# Side-chain changes in a minibinder against lumazine synthase

The starting design was a 90-residue minibinder modelled against 6,7-dimethyl-8-ribityllumazine synthase from Chloroflexota.

Target sequence: MKPPLSNNNNFDELVKNNFDFSEIKIGLIVSGFNKEISEKLKSNVLKELKNHKIQINNSNYFVEQNVPGVFELSQSAYHLGKKSKFDVIICIGSVIKGETKHDEYISMSVAQGITNASILTDTPIIFGVLTTENIEQAEERISNGYYYAKSALEMAVLNSS

Starting design: SEAELRAYIVDEFLEAVKEEFKEEEGIDVELTKDELAEAHRMSKYESDGKDWYHVRARQFDMKADGEDLPVSISGYYSIDDGELEIESVS

Predicted complex (target, then binder):
Amino acid sequence: MKPPLSNNNNFDELVKNNFDFSEIKIGLIVSGFNKEISEKLKSNVLKELKNHKIQINNSNYFVEQNVPGVFELSQSAYHLGKKSKFDVIICIGSVIKGETKHDEYISMSVAQGITNASILTDTPIIFGVLTTENIEQAEERISNGYYYAKSALEMAVLNSS
Amino acid sequence: SEAELRAYIVDEFLEAVKEEFKEEEGIDVELTKDELAEAHRMSKYESDGKDWYHVRARQFDMKADGEDLPVSISGYYSIDDGELEIESVS
Repeated sequence: MKPPLSNNNNFDELVKNNFDFSEIKIGLIVSGFNKEISEKLKSNVLKELKNHKIQINNSNYFVEQNVPGVFELSQSAYHLGKKSKFDVIICIGSVIKGETKHDEYISMSVAQGITNASILTDTPIIFGVLTTENIEQAEERISNGYYYAKSALEMAVLNSS
Repeated sequence: SEAELRAYIVDEFLEAVKEEFKEEEGIDVELTKDELAEAHRMSKYESDGKDWYHVRARQFDMKADGEDLPVSISGYYSIDDGELEIESVS
């Protein structure tokens, strides 16, 4: 007997089926690099999570950590995922081209590190790092925080199945 | 009450876990209702006009033959049938 939830776990189907997200446990890790952008991303992530009744004010269901920069996202995600039993972890940050000689390699290295942390902790980790040409593009993409939150909720349910 | 239903679902989850390990591995697991009640999370949802619970315990430490065994366990509870089916163990 397999319920239809296993047929399609995308976010819209979960909402259509009145899926109760309130007991989903989420870790949020925020890079301090490009702090103004990262805080705006965080605000949109939190707004979307609150819309779906995630218990962001209850440390049994929501844990937030801050790290100095994007390089620290993967190690922090690994340690958080080993220490506690999350349904999903969200990493957010911003890399603006021209800040270092190797900005493209930084984003790829962080993405690979997050993938490794996800596998090693058996925990889905959302890669919510903007990679843009300039700060204006990053500001235009702050609404991606809503999509990172929706992806997190979708992956929390998919990986539990 | 909702608390009574939750306690019943935890009992069903516990029994399904023990049966799964006994049948598949030949192992008697040492897992108490209190341990599972503390570790589990549930999500109500609707499918095909029926109400369900998705029940899960992630990276849960339990003992199997005296050894620690960290597992992630999930299942589906059918409100209409009053039964829980294990979905995955990892």

The binder's first strand lay along a target stretch from Asn17 to Glu23, hydrogen bonding through its backbone. Other contacts reached the target's N-terminal loop, its C-terminal end, and the loops around Asp87 and Asp122. All structures and binding outcomes described here were computed, not measured. Each trial altered the working design, meaning the best so far.

## Trial 1. Lys44 to Gln

Binder Lys44, in the first strand, shared a backbone hydrogen bond with target Asp20. Changing it to Gln appeared to impair predicted binding severely. No reliable pose emerged, and Lys44 stayed. A backbone bond does not explain this sensitivity, though the positive charge may have suited the acidic target residues nearby.

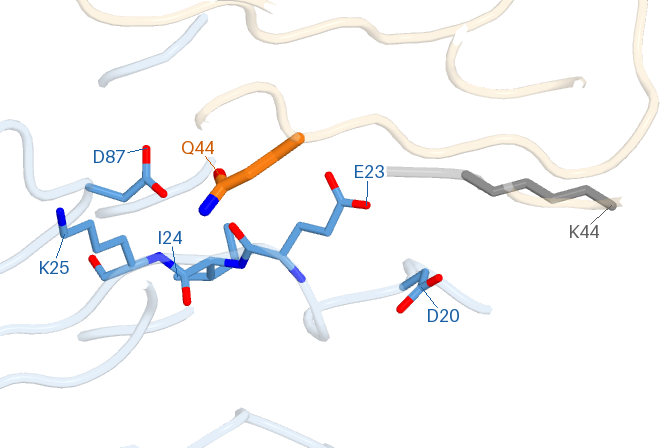
Lys44 to Gln overlaid near target Asp20, Glu23 and Asp87, with the old side chain gray, the new one orange and target residues blue. The close-ups each come from a single predicted structure, whose polar contacts are dashed; the text follows the consensus of the predictions, so the two can differ.

## Trial 2. Tyr45 to Glu

The binder's neighbouring Tyr45 rested against target Leu5 and Phe19. With Glu installed, the design was predicted to be a far inferior binder and was set aside. Its placement became uncertain, plausibly because a carboxylate suited this hydrophobic patch poorly.

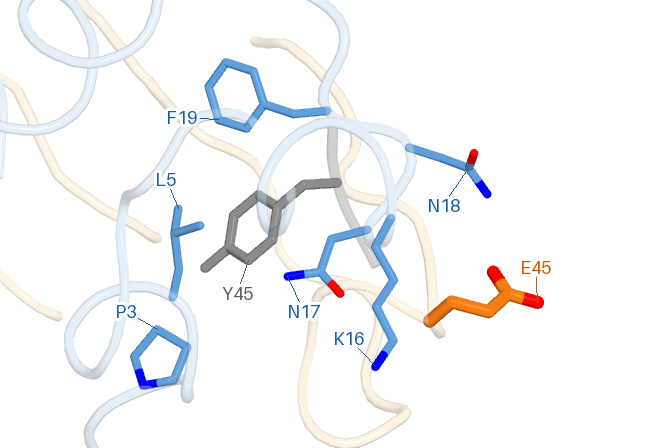
Tyr45 to Glu overlaid near target Leu5 and Phe19.

## Trial 3. Tyr45 to Val

Binder Tyr45, lying on target Leu5 and Phe19, was next changed to Val. The swap sharply weakened predicted binding and was not kept. The complex could not be modelled with confidence, suggesting that a small hydrophobic group could not replace the ring.

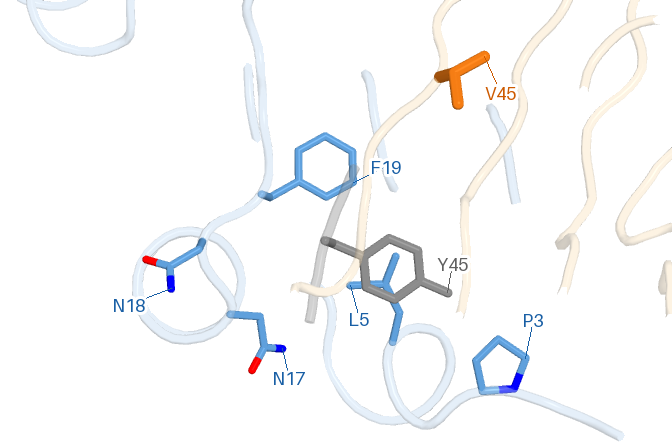
Tyr45 to Val overlaid near target Leu5 and Phe19.

## Trial 4. Glu85 to Arg and Ser88 to Ala

In the binder's fourth strand, Glu85 grazed target Met1, and Ser88 grazed target Ser160 and Ser161. Changing them to Arg and Ala appeared to impair modelled binding, and neither was retained.

Arg85 hydrogen bonded to the backbone of Met1 and lay against Met1 and Pro3, while Ala88 brushed only Ser161. Binder Trp52 gained contact with target Pro4, but binder Gln59 lost its bond to the backbone of target Thr121. That loss may have outweighed the gains, although neither change could be blamed individually.

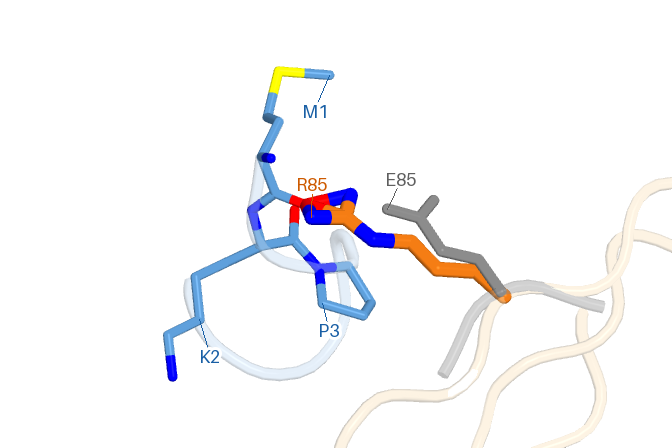
Glu85 to Arg beside target Met1, Lys2 and Pro3.

## Trial 5. Lys44 to Asp and Ser72 to Gly

Binder Lys44, backbone-bonded to target Asp20, became Asp, and Ser72, a third-strand residue without steady target contact, became Gly. With both installed, the binder was expected to be much weaker, and the pair was dropped. No dependable pose was found. As with Gln44, a positive charge had been lost, but glycine might also have loosened the sheet.

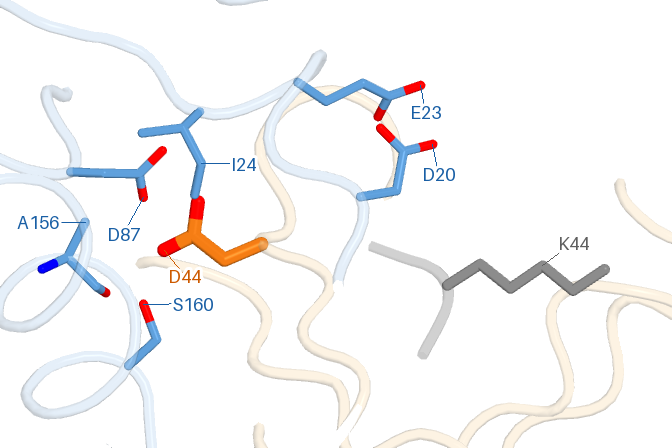
Lys44 to Asp overlaid near target Asp20, Glu23 and Asp87.

## Trial 6. Arg41 to Tyr

Binder Arg41, in the first strand, lay against target Glu23 and Tyr61, close to the like charge of Lys25. Swapped into the working design, Tyr greatly reduced predicted binding, so Arg41 remained. The variant had no well-defined pose. A flexible, positive side chain may have mattered more here than relief from repulsion by Lys25.

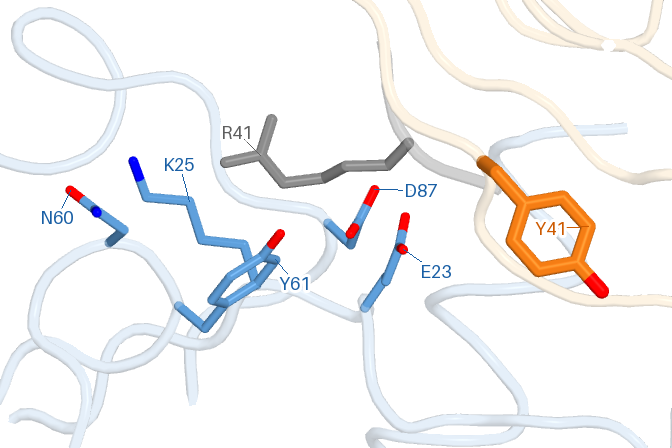
Arg41 to Tyr overlaid near target Glu23, Lys25 and Tyr61.

## Trial 7. Glu12 to Ala and Tyr45 to Val

Binder Glu12, in the first helix, made no lasting target contact, whereas Tyr45 covered target Leu5 and Phe19. Changing them to Ala and Val appeared highly damaging to computed binding, and both were discarded. The pose was again unreliable. Val45 had done the same alone, so Ala12 offered no evident rescue.

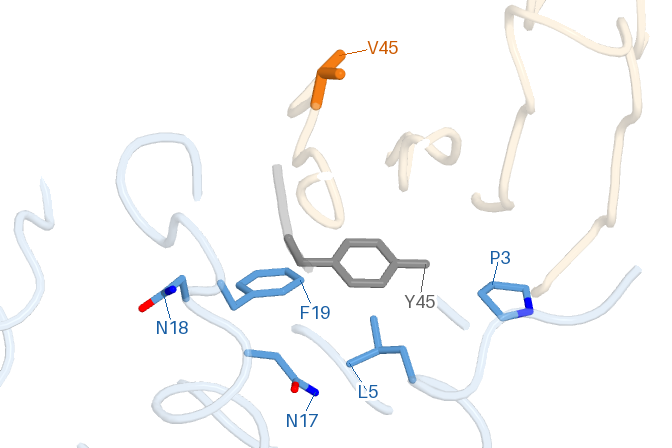
Tyr45 to Val overlaid near target Pro3, Leu5 and Phe19.

## Trial 8. His54 to Thr

Binder His54, in the second strand, leaned on target Ser160. With Thr in its place, the design was predicted to be a far poorer binder and was not adopted.

Thr54 only skimmed target Phe19. Binder Arg56 picked up Ser160 and Arg41 bonded to the backbone of target Glu23, but binder Glu87 lost contact with target Ser161. Threonine was probably too short to fill the space between Phe19 and Ser160.

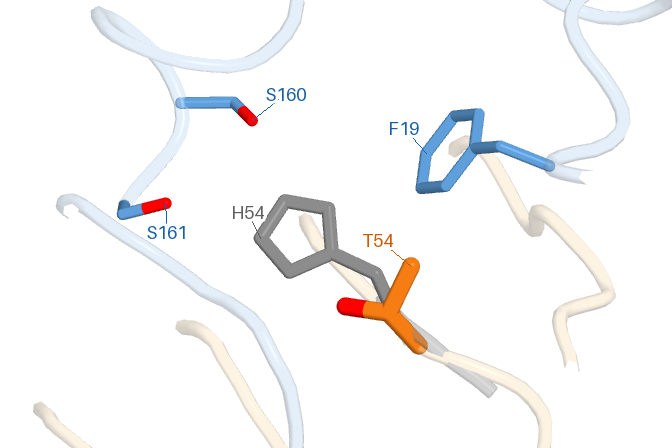
His54 to Thr beside target Phe19, Ser160 and Ser161.

## Trial 9. Arg41 to Gln and Arg56 to Glu

Binder Arg41 touched target Glu23 and Tyr61, and Arg56, in the second strand, formed a salt bridge with target Asp87. Swapping in Gln and Glu, respectively, cut predicted binding drastically, and both arginines stayed. No trustworthy pose resulted. Making the binder more negative opposite acidic residues was a likely cause, though the two effects were not separated.

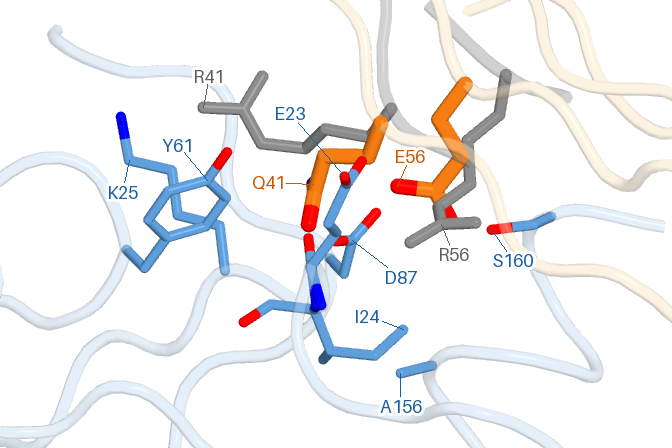
Arg41 to Gln and Arg56 to Glu overlaid near target Glu23, Tyr61 and Asp87.

## Trial 10. Tyr45 to Met

Methionine was the next replacement for binder Tyr45 against target Leu5 and Phe19. It appeared to impair modelled binding greatly and was not carried forward. The binder could not be placed reliably, hinting that a long, flexible hydrophobic chain was no substitute for a flat ring.

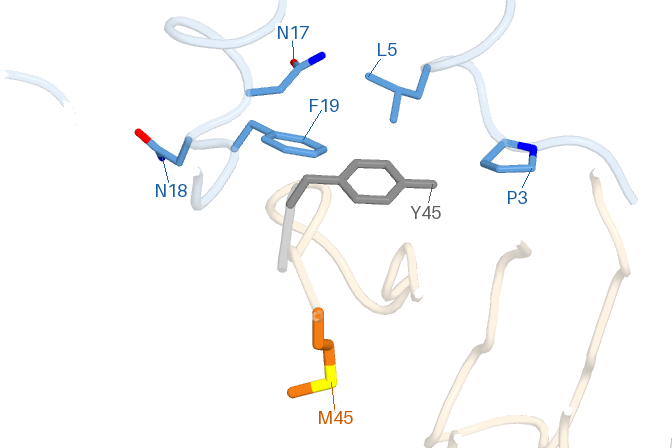
Tyr45 to Met overlaid near target Leu5 and Phe19.

## Trial 11. Tyr45 to Phe and His54 to Tyr

Binder Tyr45, on target Leu5 and Phe19, became Phe, while His54, on target Ser160, became Tyr. With these installed, the variant was predicted to be a superior binder and became the working design.

Phe45 retained Leu5 and Phe19 and added target Pro4, while Tyr54 spanned Phe19 and Ser160. Binder Trp52 also reached Pro4, and binder Ser47 and Arg41 hydrogen bonded to the backbones of target Pro4 and Glu23, respectively. The two rings probably enclosed Phe19 more fully, but neither change was tested alone.

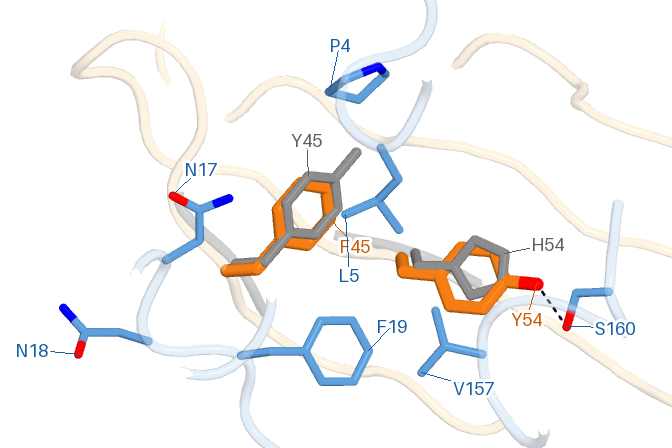
Tyr45 to Phe and His54 to Tyr beside target Pro4, Leu5, Phe19 and Ser160.

## Trial 12. Ser47 to Val

Binder Ser47, in the first strand, touched target Pro4 and hydrogen bonded to its backbone. Swapped into the working design, Val left predicted binding about the same, and Ser47 was kept. Val47 still touched Pro4 without the bond, while binder Glu46 no longer packed against target Asn18. Nonpolar contact with the proline may have offset these losses.

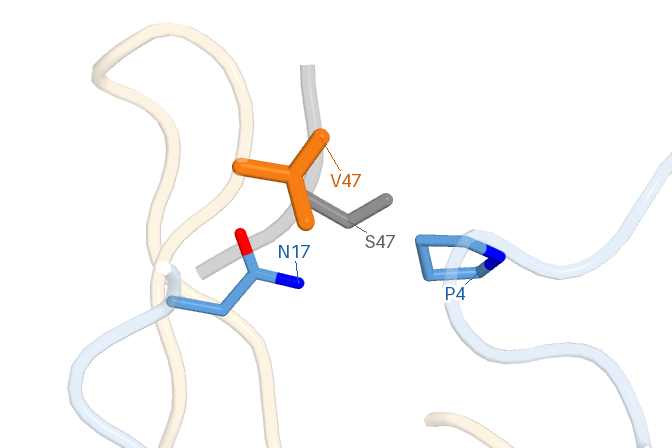
Ser47 to Val beside target Pro4 and Asn17.

## Trial 13. Glu23 to Asp

The binder's own Glu23 sat in a loop with no persistent target contact. Shortening it to Asp appeared to improve predicted binding, and the change joined the working design. Asp23 likewise stayed clear of the target, and binder Arg41 lost contact with target Tyr61. The contacts did not explain the gain.

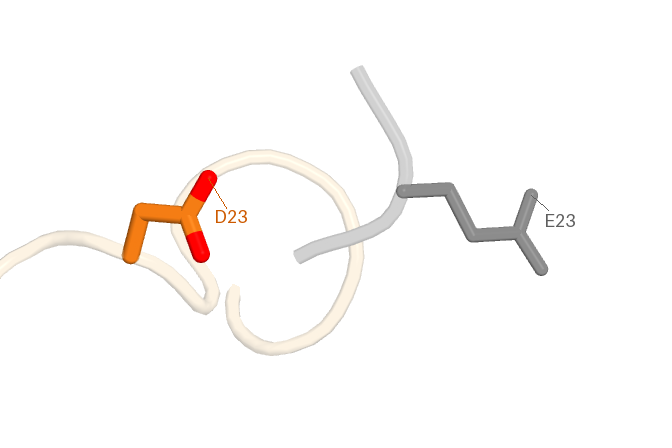
Binder Glu23 to Asp in overlay, with no target residue close enough to draw.

## Trial 14. Glu85 to Asp

Binder Glu85 now rested on target Met1. With Asp installed, the design was expected to be a roughly equivalent binder, so Glu85 remained. Asp85 made no steady contact, suggesting that touching Met1 contributed little. Binder Arg41 meanwhile traded a salt bridge with target Asp87 for contact with Tyr61, near Lys25.

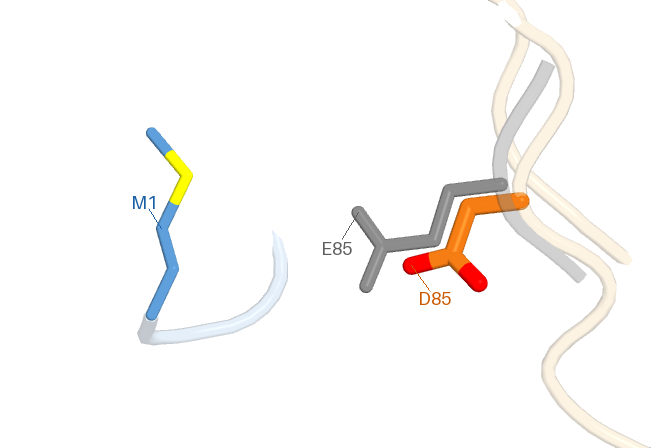
Glu85 to Asp beside target Met1.

## Trial 15. Phe45 to Leu

Binder Phe45 covered target Pro4, Leu5 and Phe19. Exchanging it for Leu weakened predicted binding severely, and Phe45 stayed. No convincing pose survived. Together with Glu, Val and Met, this pointed to a need for an aromatic ring rather than hydrophobicity alone.

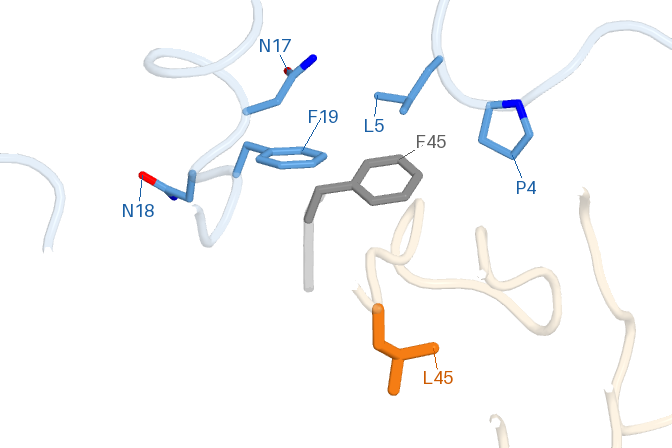
Phe45 to Leu overlaid near target Pro4, Leu5 and Phe19.

## Trial 16. Ser47 to Leu and Tyr76 to Trp

Binder Ser47 touched and hydrogen bonded to target Pro4, while Tyr76, in the third strand, lay across target Pro3, Pro4 and Leu5. Changing them to Leu and Trp appeared to impair computed binding, and neither was kept.

Both retained their packing partners, but the bond to Pro4 disappeared. Binder Tyr54 lost target Leu5, and binder Arg58 lost its bond to the backbone of target Phe86. The salt bridge to target Asp87 passed from Arg41 to Arg56, as Arg41 regained target Tyr61. Since Val47 had been tolerated, added bulk at either position seemed a likelier cause than the missing serine bond.

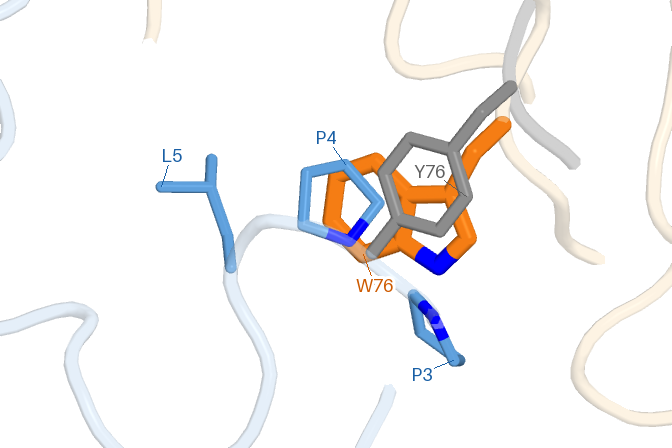
Tyr76 to Trp beside target Pro3, Pro4 and Leu5.

## The final design and the target's preferences

The best design came from trial 13 and carried Glu23 to Asp, Tyr45 to Phe and His54 to Tyr. Its interface was modelled confidently, and it was predicted to bind far better than the starting design.

Final design: SEAELRAYIVDEFLEAVKEEFKDEEGIDVELTKDELAEAHRMSKFESDGKDWYYVRARQFDMKADGEDLPVSISGYYSIDDGELEIESVS

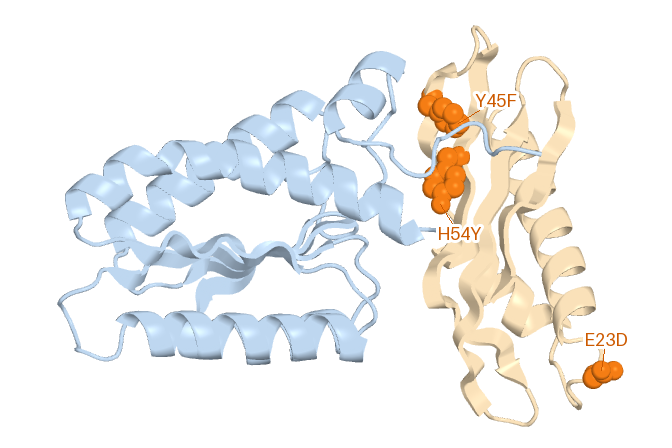
The final complex, with the target pale blue, the binder pale orange and the changed side chains as orange spheres.

The predictions favored aromatic cover over the target's Pro4, Leu5 and Phe19. Binder position 45 needed a ring, and position 54 did best as Tyr alongside Phe45, with Trp52 and Tyr76 completing the cluster. Beside it, the first strand hydrogen bonded to the target backbone at Asn17 and Asp20.

They also favored keeping Lys44 and Arg41 near the target's acidic residues. In the final model, binder Arg6, Arg41 and Arg58 formed salt bridges with target Glu23, Asp87 and Asp122, respectively, although Arg6 and Arg58 were never varied. Position 47 tolerated Val, and position 85 tolerated Asp. The changes to avoid, on these predictions, were non-aromatic residues at 45, a short side chain at 54, loss of positive charge at 41 or 44, and enlarging 47 and 76 together.